# Replacements in a minibinder against a spore coat protein U/FanG domain

The target is a spore coat protein U/FanG domain-containing protein from *Usitatibacter*: MRPATMKLRALSLAMALCAPALPALAASCSVYSSTLAFGNYDVLSPTPLDSSTDVTILCFRTQNGETVNYTLTLSIGGGTYSMRTMNNGARTIDYNLYNSPAMTPSTIWGNGTSGTSLVSGSLPMTIVIRIATHTIYGRIPAQQDVAIGTYSGSVTLTMNY

The starting design is a 63-residue minibinder: DMEYVEDEDGNLIPRLRLGGEAPPFRPDGFDDPVPETAEELKAYRKRNKARRKARAAGKKLPK

Predicted complex (target, then binder):
């Protein structure tokens, strides 16, 4: 009759005190914009067709004393950053988007690469809800021999903060 | 009136819509056919060049 040898291993369960660290979240922001409508393009006009729309930033404070520092970028959509296009099927019309009414190449609103600019802002959250407004300036260059039809496109607007 | 699209990670991204619901416009009621070939496009450009010149001179626009 043989006693069974039992090896008792002490299981040291060190409780990893990994309290879930809830991150201190940045402010909660949303972005709103209306359609940028150019209206009717006159192929015979010697002047460009200009339009604009507003971008509205709405932020809610999540901690006292915070400031929202942000950038706003626009994607290419169609064409290139130096000359965007809208479409009617396979047909295109050239246009661009700017962060200034001067509408120079240096004010093309893009992602800050390829010679484009972007929009930056700073929004001190001195109250629980803050709003900022920016303007997108659009131009369809004159004297494009485009066929009749409705031309449209879309561009992704991104807020980074 | 924002449009949202899904990126490759599944996030919703706001989109700016362009163009809107403007009716198509043809100045002075000209009824040019939509050019479908390179030759038709060349003719369309030539007509528009002549029309621009006439309009700047205050003359009747050629068809």
């Amino acid at each position: 009759m043989r006693p069974a040898t039992m090896k008792l291993r002490a299981l040291s369960l060190a409780m990893a005190l990994c309290a879930p660290a809830l991150p201190a979240l940045a402010a909660s922001c949303s972005v709103y914009s209306s359609t940028l409508a150019f209206g009717n393009y006159d192929v015979l006009s010697p002047t460009p067709l200009d339009s604009s729309t507003d971008v509205t930033i709405l932020c809610f404070r999540t901690q006292n004393g915070e400031t929202v520092n942000y950038t706003l970028t626009l994607s290419i959509g169609g064409g290139t950053y130096s000359m965007r296009t809208m479409n009617n099927g396979a047909r295109t019309i050239d246009y661009n988007l700017y962060n200034s009414p001067a509408m120079t190449p240096s004010t093309i609103w893009g992602n800050g690469t390829s010679g484009t600019s972007l929009v930056s802002g700073s929004l001190p959250m001195t109250i629980v809800i803050r709003i900022a407004t920016h303007t997108i300036y659009g131009r369809i260059p004159a004297q494009q021999d485009v066929a009749i039809g409705t031309y449209s496109g879309s561009v992704t607007l991104t807020m980074n903060y | 009136d924002m449009e949202y699209v899904e990126d490759e990670d599944g996030n919703l991204i706001p989109r700016l819509r362009l163009g809107g619901e403007a009716p198509p416009f043809r100045p002075d009621g000209f009824d040019d056919p939509v050019p479908e070939t390179a030759e038709e496009l060349k003719a369309y450009r030539k007509r528009n060049k002549a029309r621009r010149k006439a309009r700047a001179a205050g003359k009747k626009l050629p068809k």

The binder's second strand runs along the target, making backbone hydrogen bonds to target Leu36, Gly153, Val155 and Leu157. The binder's helix rests beside two target loops, around Leu44 and Asp145. All structures and outcomes here come from comparing computed complexes, and none is measured. Each trial is judged against the parent sequence, the best design up to that point.

## Trial 1: R15L/L18K/Y44M

In complex with the target, R15L/L18K/Y44M is predicted to reduce affinity. Binder Arg15 originally lies on target Ser154 and Thr156, Leu18 on target Tyr95, Leu97 and Val155, and Tyr44 on target Asp145 and Val146. The variant has no reliable placement. Lysine seems ill suited to Leu18's hydrophobic surroundings, but its effect is not isolated.

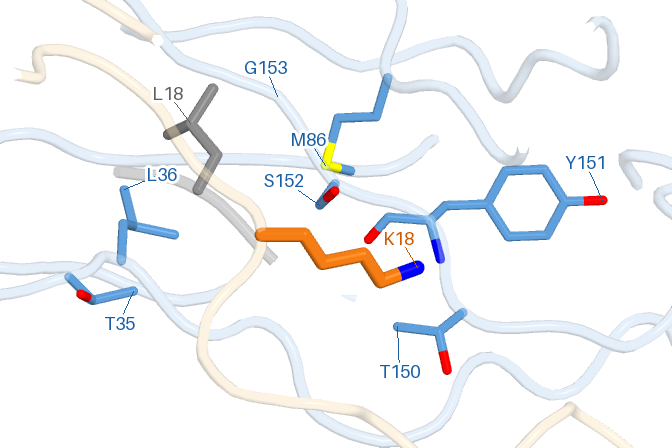
L18K is overlaid on the earlier pose near target Leu36, Met86 and Gly153, with the old side chain gray, the new one orange and target residues blue. Here and below, any dashes link polar atoms that lie close in one sampled model; the text follows the consensus of the predictions, so the two can differ.

## Trial 2: L16H/F25W/Y44K

Modelled affinity after L16H/F25W/Y44K stands far below that of the parent sequence. The replacements alter binder Leu16's hydrophobic contact with target Ile136, enlarge the ring against target Asn40 and Asp42, and remove the tyrosine that hydrogen-bonds to target Val146. No dependable pose emerges to show which matters.

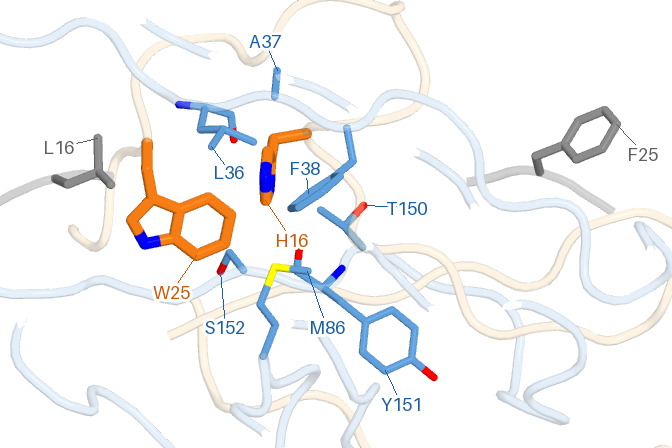
L16H/F25W is overlaid on the earlier pose, with target Leu36, Phe38, Met86 and Tyr151.

## Trial 3: N48A

N48A is predicted to bind much more loosely than the parent sequence. Asn48, on the binder's helix, touches target Leu44 and hydrogen-bonds to target Asp145. Alanine cannot make that bond, and the complex becomes uncertain, suggesting that this small amide helps anchor the helix.

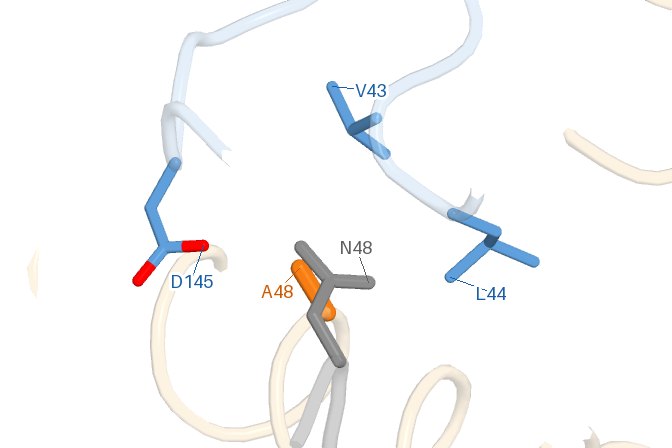
N48A is shown with target Val43, Leu44 and Asp145.

## Trial 4: M2Q/P27R/R45Y

The computed binding call for M2Q/P27R/R45Y is a large loss. In the parent sequence, binder Met2 meets target Tyr32 and Ser33, Pro27 meets target Asp42, and Arg45 meets target Asp145. Losing proline's rigidity or arginine's positive charge could hurt, but without a trustworthy pose the cause stays open.

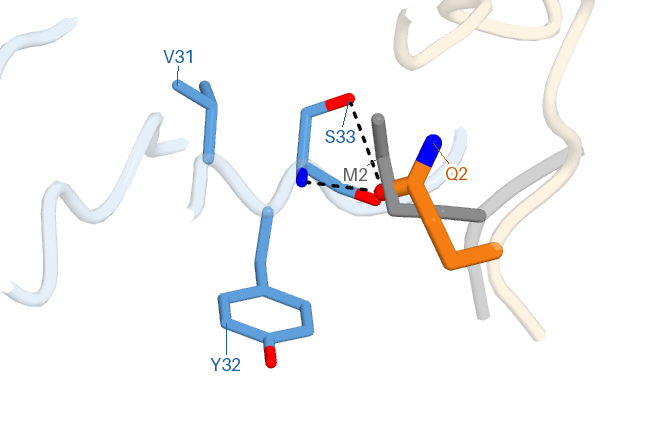
M2Q is shown beside target Val31, Tyr32 and Ser33.

## Trial 5: L16S/R17N/R26L

In the predictions, L16S/R17N/R26L appears to compromise binding severely. Binder Leu16 starts against target Ile136, Arg17 against target Thr35, and Arg26 against target Ile148. All three side chains become shorter, and the variant finds no convincing position on the target.

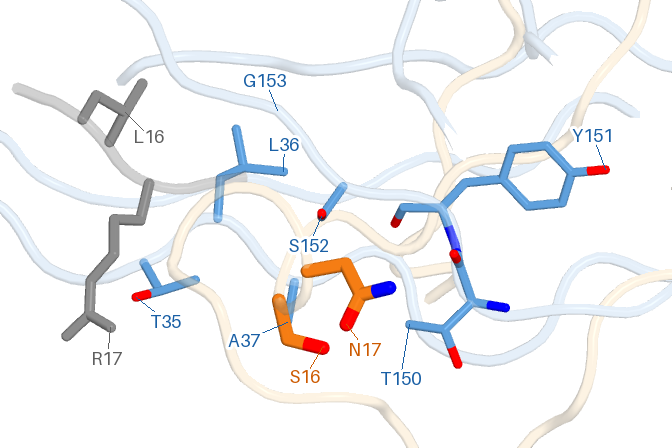
L16S/R17N is overlaid on the earlier pose near target Thr35, Leu36 and Tyr151.

## Trial 6: L16S

Once L16S is introduced alone, predicted binding is neither tighter nor weaker. The binder shifts, and residue 16 trades its backbone bond with target Val155 for one with Leu157, also touching target Val31. Binder Tyr4 gains hydrogen bonds to target Cys29 and Ser30, perhaps offsetting lost packing. Serine alone therefore does not explain the previous trial. The starting design remains the parent sequence.

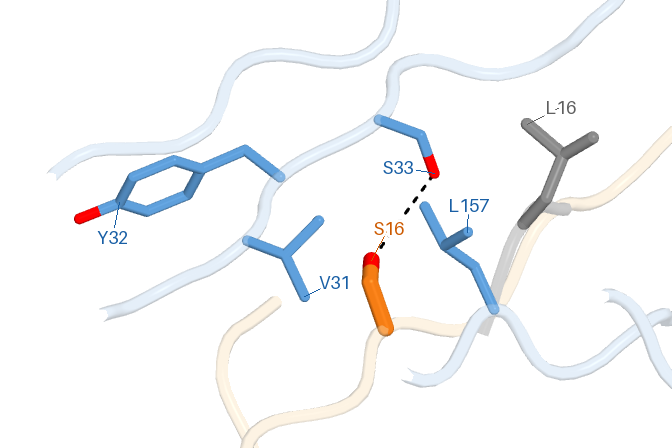
L16S is shown with target Val31, Tyr32, Ser33 and Leu157, the old binder overlaid on the new pose.

## Trial 7: E21T/A22V

For the complex, E21T/A22V is computed to enhance affinity. Binder Glu21 has no persistent contact, whereas Thr21 pairs its backbone with target Gly39 and Tyr41. Binder Ala22 only grazes the target, whereas Val22 nestles among target Tyr41, Val146, Ile148 and Tyr151 and bonds to the backbone of Gly149.

Both new residues are beta-branched, a shape that favors strands, so together they plausibly extend the pairing while filling a hydrophobic patch. This variant becomes the parent sequence.

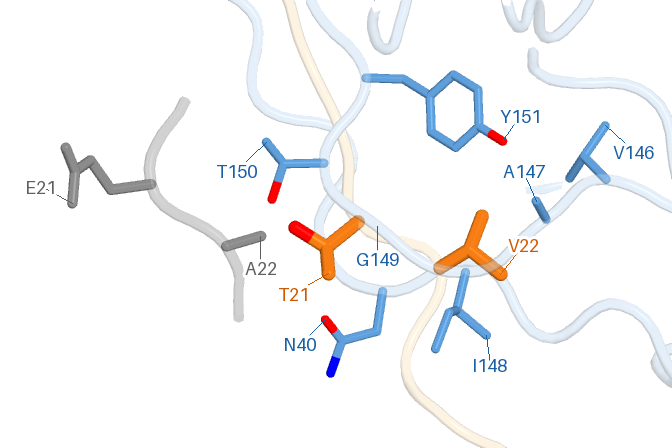
E21T/A22V is shown with target Asn40, Val146, Ile148 and Tyr151, the old binder overlaid on the new pose.

## Trial 8: P24Y

Predicted affinity after P24Y falls below that of the parent sequence. Binder Pro24 only brushes target Ile148, while tyrosine packs against it and target Val43. Farther back along the strand, however, binder Ile13, Leu16 and Leu18 lose contacts with target Thr156, Val155 and Met86, respectively. Accommodating the ring may disturb the strand's seating.

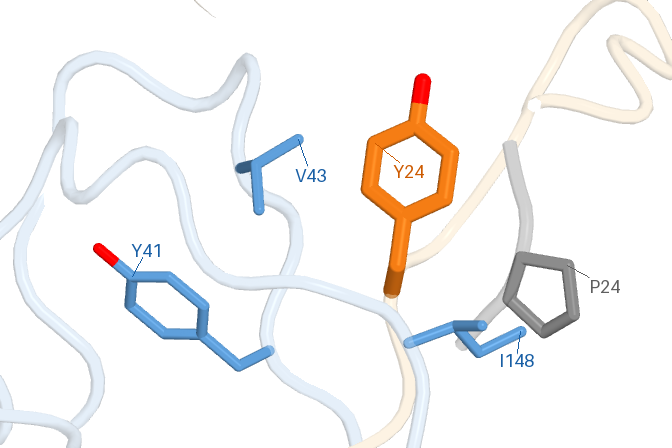
P24Y is shown with target Tyr41, Val43 and Ile148, the old binder overlaid on the new pose.

## Trial 9: L18F/G20K/T21E

L18F/G20K/T21E is probably looser than the parent sequence, as modelled. The pose shifts, and binder Phe18 keeps leucine's contacts while adding target Leu97 and Val155. But Lys20 lacks glycine's backbone bond to target Tyr151, and Glu21 lacks threonine's bonds to target Gly39 and Tyr41. The lost pairing seems to outweigh the added packing.

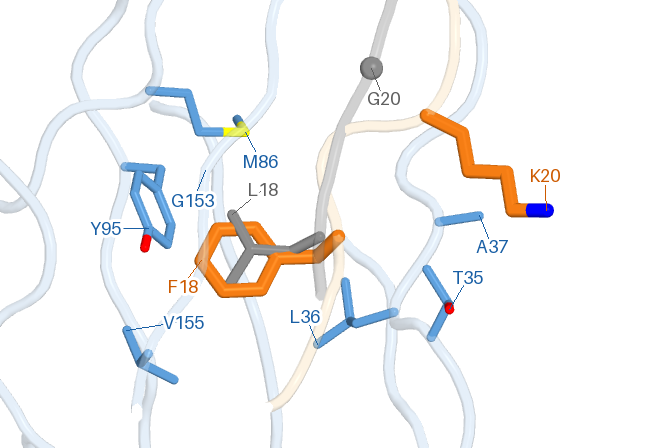
L18F/G20K is shown among target Leu36, Ala37, Met86, Tyr95 and Val155.

## Trial 10: L16D

The predicted binding call for L16D is a loss. Binder Leu16 packs against target Val155 and pairs with its backbone, while aspartate, in a different pose, touches only target Tyr32. Since serine is tolerated in the starting design, the likely difficulty is putting a charge against a hydrophobic surface.

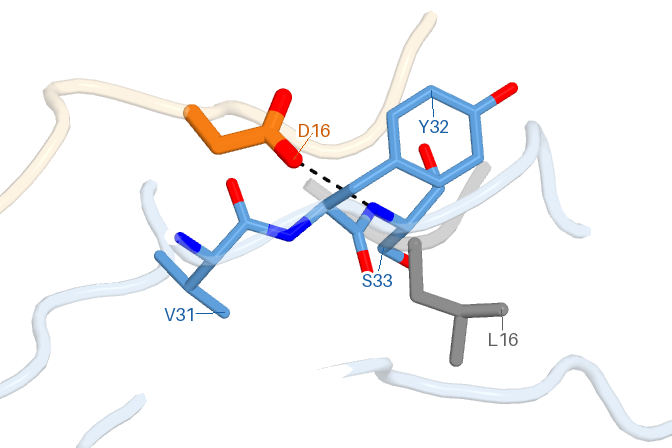
L16D is shown near target Val31, Tyr32 and Ser33, the old binder overlaid on the new pose.

## Trial 11: N48R

N48R appears, by prediction, to compromise binding heavily. Arginine might seem a natural partner for target Asp145, yet it gives up asparagine's bond to that residue and reaches target Val43 and the Val146 backbone instead. Binder Tyr44 also loses its packing on Asp145. Together with N48A, this suggests that the position needs a precisely placed hydrogen bond.

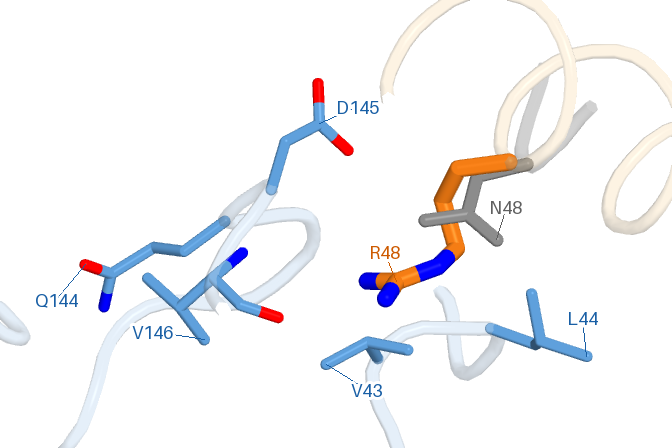
N48R is shown with target Val43, Leu44, Asp145 and Val146.

## Trial 12: E36R/N48Q

With E36R/N48Q, the design becomes a weaker binder in the model. In a binder loop, residue 36 moves from the fringe of target Arg91 to the backbone of target Gln143. Binder Gln48 holds no lasting contact, and Tyr44 loses target Asp145 and Val146. Glutamine may be too long to stand in for asparagine, though Arg36 could also contribute.

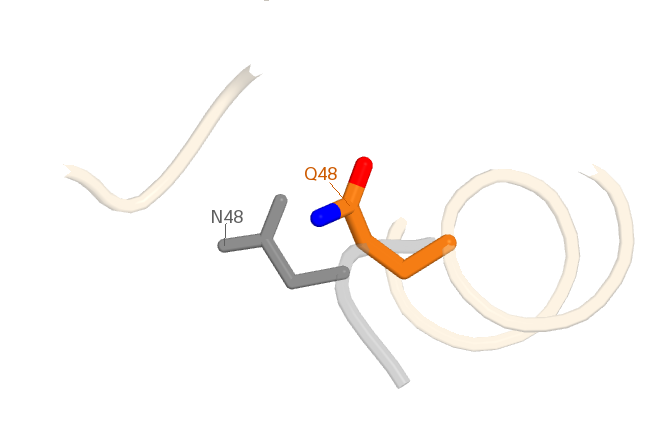
N48Q is shown with the old binder overlaid on the new pose and no target residue near enough to draw.

## Trial 13: E36K

Against the target, E36K is predicted to be affinity-neutral. Like glutamate, binder Lys36 hardly reaches target Arg91, which may be why reversing the charge matters so little. Binder Tyr44 loses its packing on target Val146 at no evident cost. The parent sequence still carries only E21T/A22V.

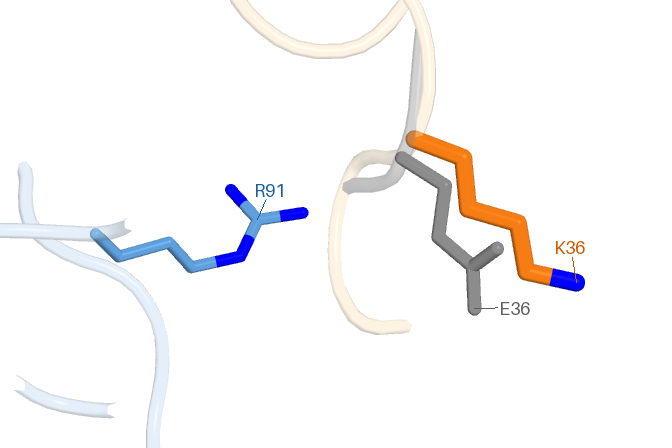
E36K is shown beside target Arg91.

## Trial 14: P23E

Computed affinity after P23E stands above that of the parent sequence. Binder Pro23 merely rests on target Asn40. Glu23 hydrogen-bonds to target Thr150 and takes over the backbone bonds to target Gly39 and Tyr41 previously made by Thr21.

The strand slides by two residues, so binder Leu16 now pairs with target Leu157 and Pro14 with target Met159. Proline lacks a backbone NH, and supplying one probably permits this new alignment. P23E is carried forward.

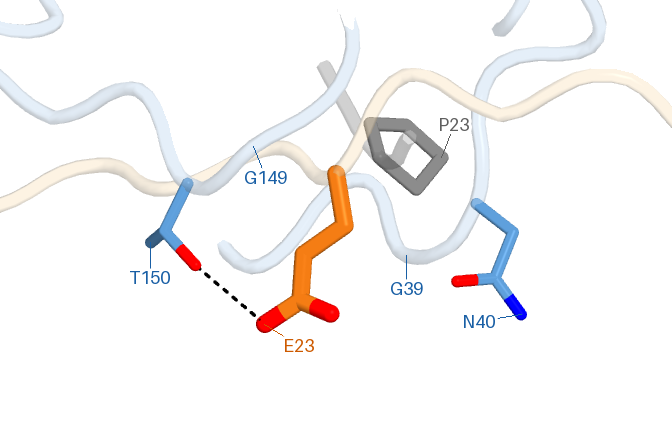
P23E is shown with target Gly39, Asn40, Gly149 and Thr150, the old binder overlaid on the new pose.

## Trial 15: F25Y/Y44M

F25Y/Y44M is probably indistinguishable from the parent sequence in predicted binding. Binder Tyr25 repeats phenylalanine's contacts with target Asn40 through Val43. Met44 still covers target Asp145 and Val146 but lacks tyrosine's hydrogen bond, which thus seems dispensable here. Neither replacement is kept.

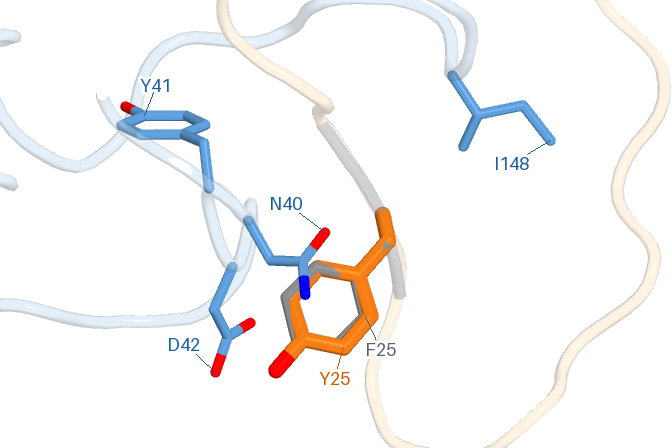
F25Y is shown with target Asn40, Tyr41, Asp42 and Ile148.

## Trial 16: P14W/L16W

The modelled binding call for P14W/L16W is a large loss. Both binder positions keep their backbone pairing and gain a hydrogen bond. However, both lose packing on target Val31, while residue 14 also loses it on target Met159 and residue 16 on target Leu157. The indoles may be too bulky for the space between these target strands.

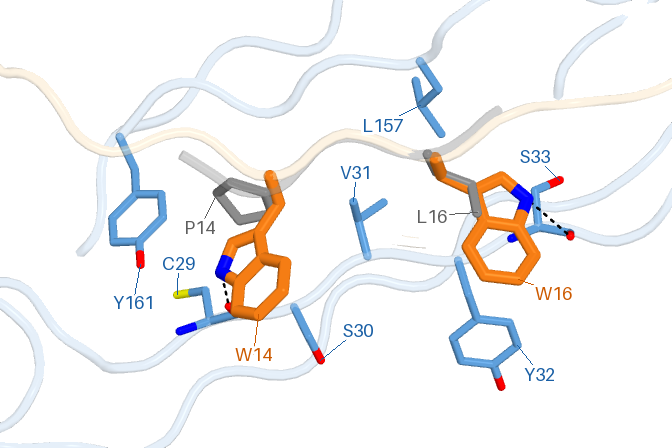
P14W/L16W is shown with target Cys29, Val31, Ser33, Leu157 and Tyr161.

## Trial 17: G19E/P24A/F25V

According to the predictions, G19E/P24A/F25V appears to boost binding. Binder Glu19 retains glycine's backbone bond to target Leu36. Ala24 stays against target Tyr151, exchanges target Val146 for Ile148, and adds a backbone bond to target Gly149. Val25 packs less than phenylalanine but still pairs with target Tyr41 and Val43, and binder Val22 gains contact with that tyrosine.

Freeing another backbone NH with a small residue is a plausible benefit, although no replacement is tested separately. All three enter the parent sequence.

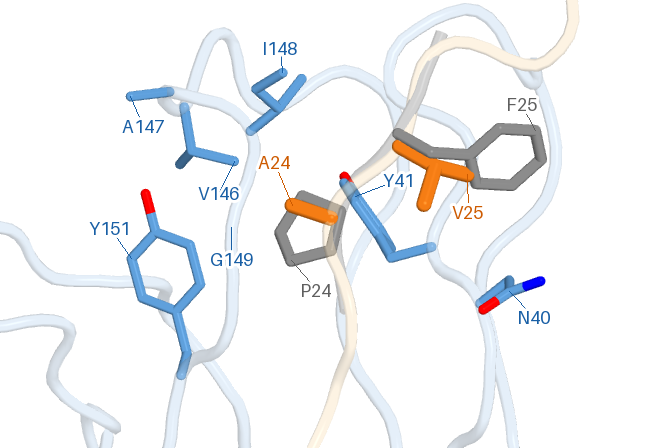
P24A/F25V is shown with target Asn40, Tyr41, Ile148, Gly149 and Tyr151.

## Trial 18: R15N/E36M

Once R15N/E36M is introduced, the design is expected to bind far more weakly. Binder Asn15 swaps arginine's packing across target Thr156 and Thr158 for a hydrogen bond to Thr158, and Met36 makes no stable contact. On the helix, binder Tyr44 and Arg45 lose target Val146 and Asp145, while binder Arg26 picks them up. The local contacts do not explain this distant rearrangement.

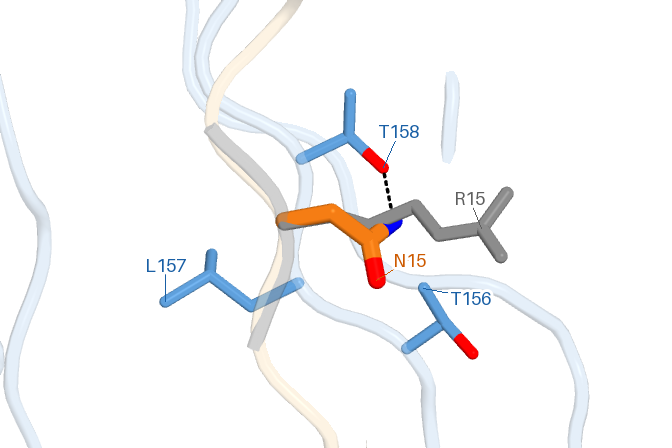
R15N is shown against target Thr156, Leu157 and Thr158.

## Trial 19: R17I/E36D

In the modelled complex, R17I/E36D is an affinity-neutral change. Binder Ile17 loses arginine's hydrogen bond to target Ser154, while Asp36 forms a salt bridge with target Arg91. The effects may cancel, or both may be minor. The parent sequence is unchanged.

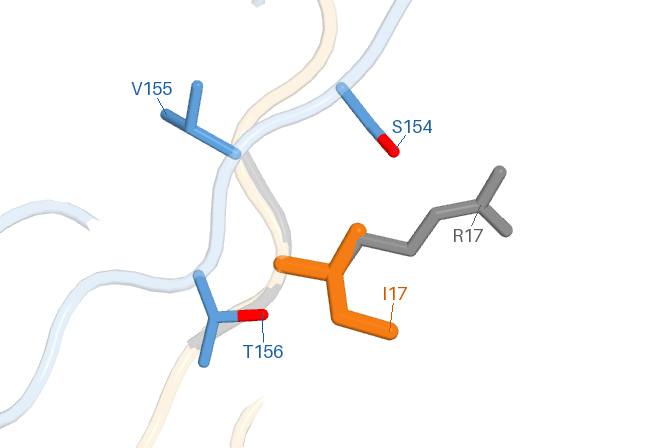
R17I is shown beside target Ser154, Val155 and Thr156.

## The final design and what the target favors

The best design overall carries G19E/E21T/A22V/P23E/P24A/F25V: DMEYVEDEDGNLIPRLRLEGTVEAVRPDGFDDPVPETAEELKAYRKRNKARRKARAAGKKLPK

Its modelled interface is confident, and it is predicted to bind far better than the starting design.

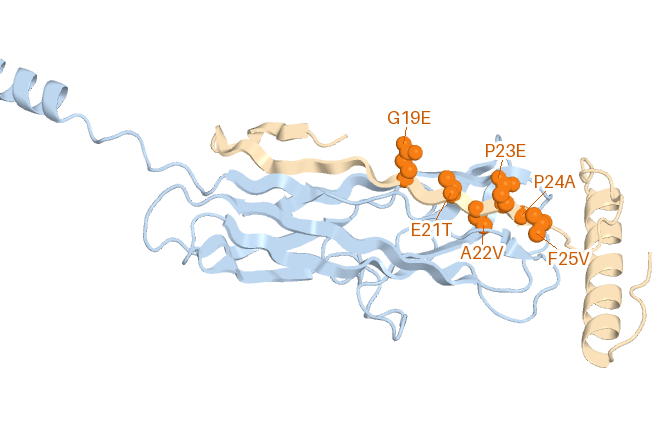
The final complex shows the target in pale blue, the binder in pale orange and side chains that differ from the start as orange spheres.

The predictions favor a long binder strand that pairs on both sides, with target Leu36 through Val43 and Gly149 through Met159. Along it, binder positions 14, 16 and 18 suit moderately sized hydrophobic residues, facing target Val31, Met159, Leu157 and Val155. Position 22 suits valine, which ends up among target Phe38, Tyr41, Met86, Ile93, Ile140 and Tyr151. The favored designs keep Gly20 and Arg15, have a free backbone NH at 23 and 24, and use a small side chain at 24.

On the binder's helix, the predictions favor Asn48 bonded to target Asp145, with Arg52 and Arg55 retaining their salt bridges to target Asp145 and Asp42. Binder positions 25, 36 and 44 appear more tolerant. They disfavor replacing Asn48, placing aspartate at 16, introducing tryptophans together at 14 and 16, and adding side-chain bulk at the expense of strand pairing.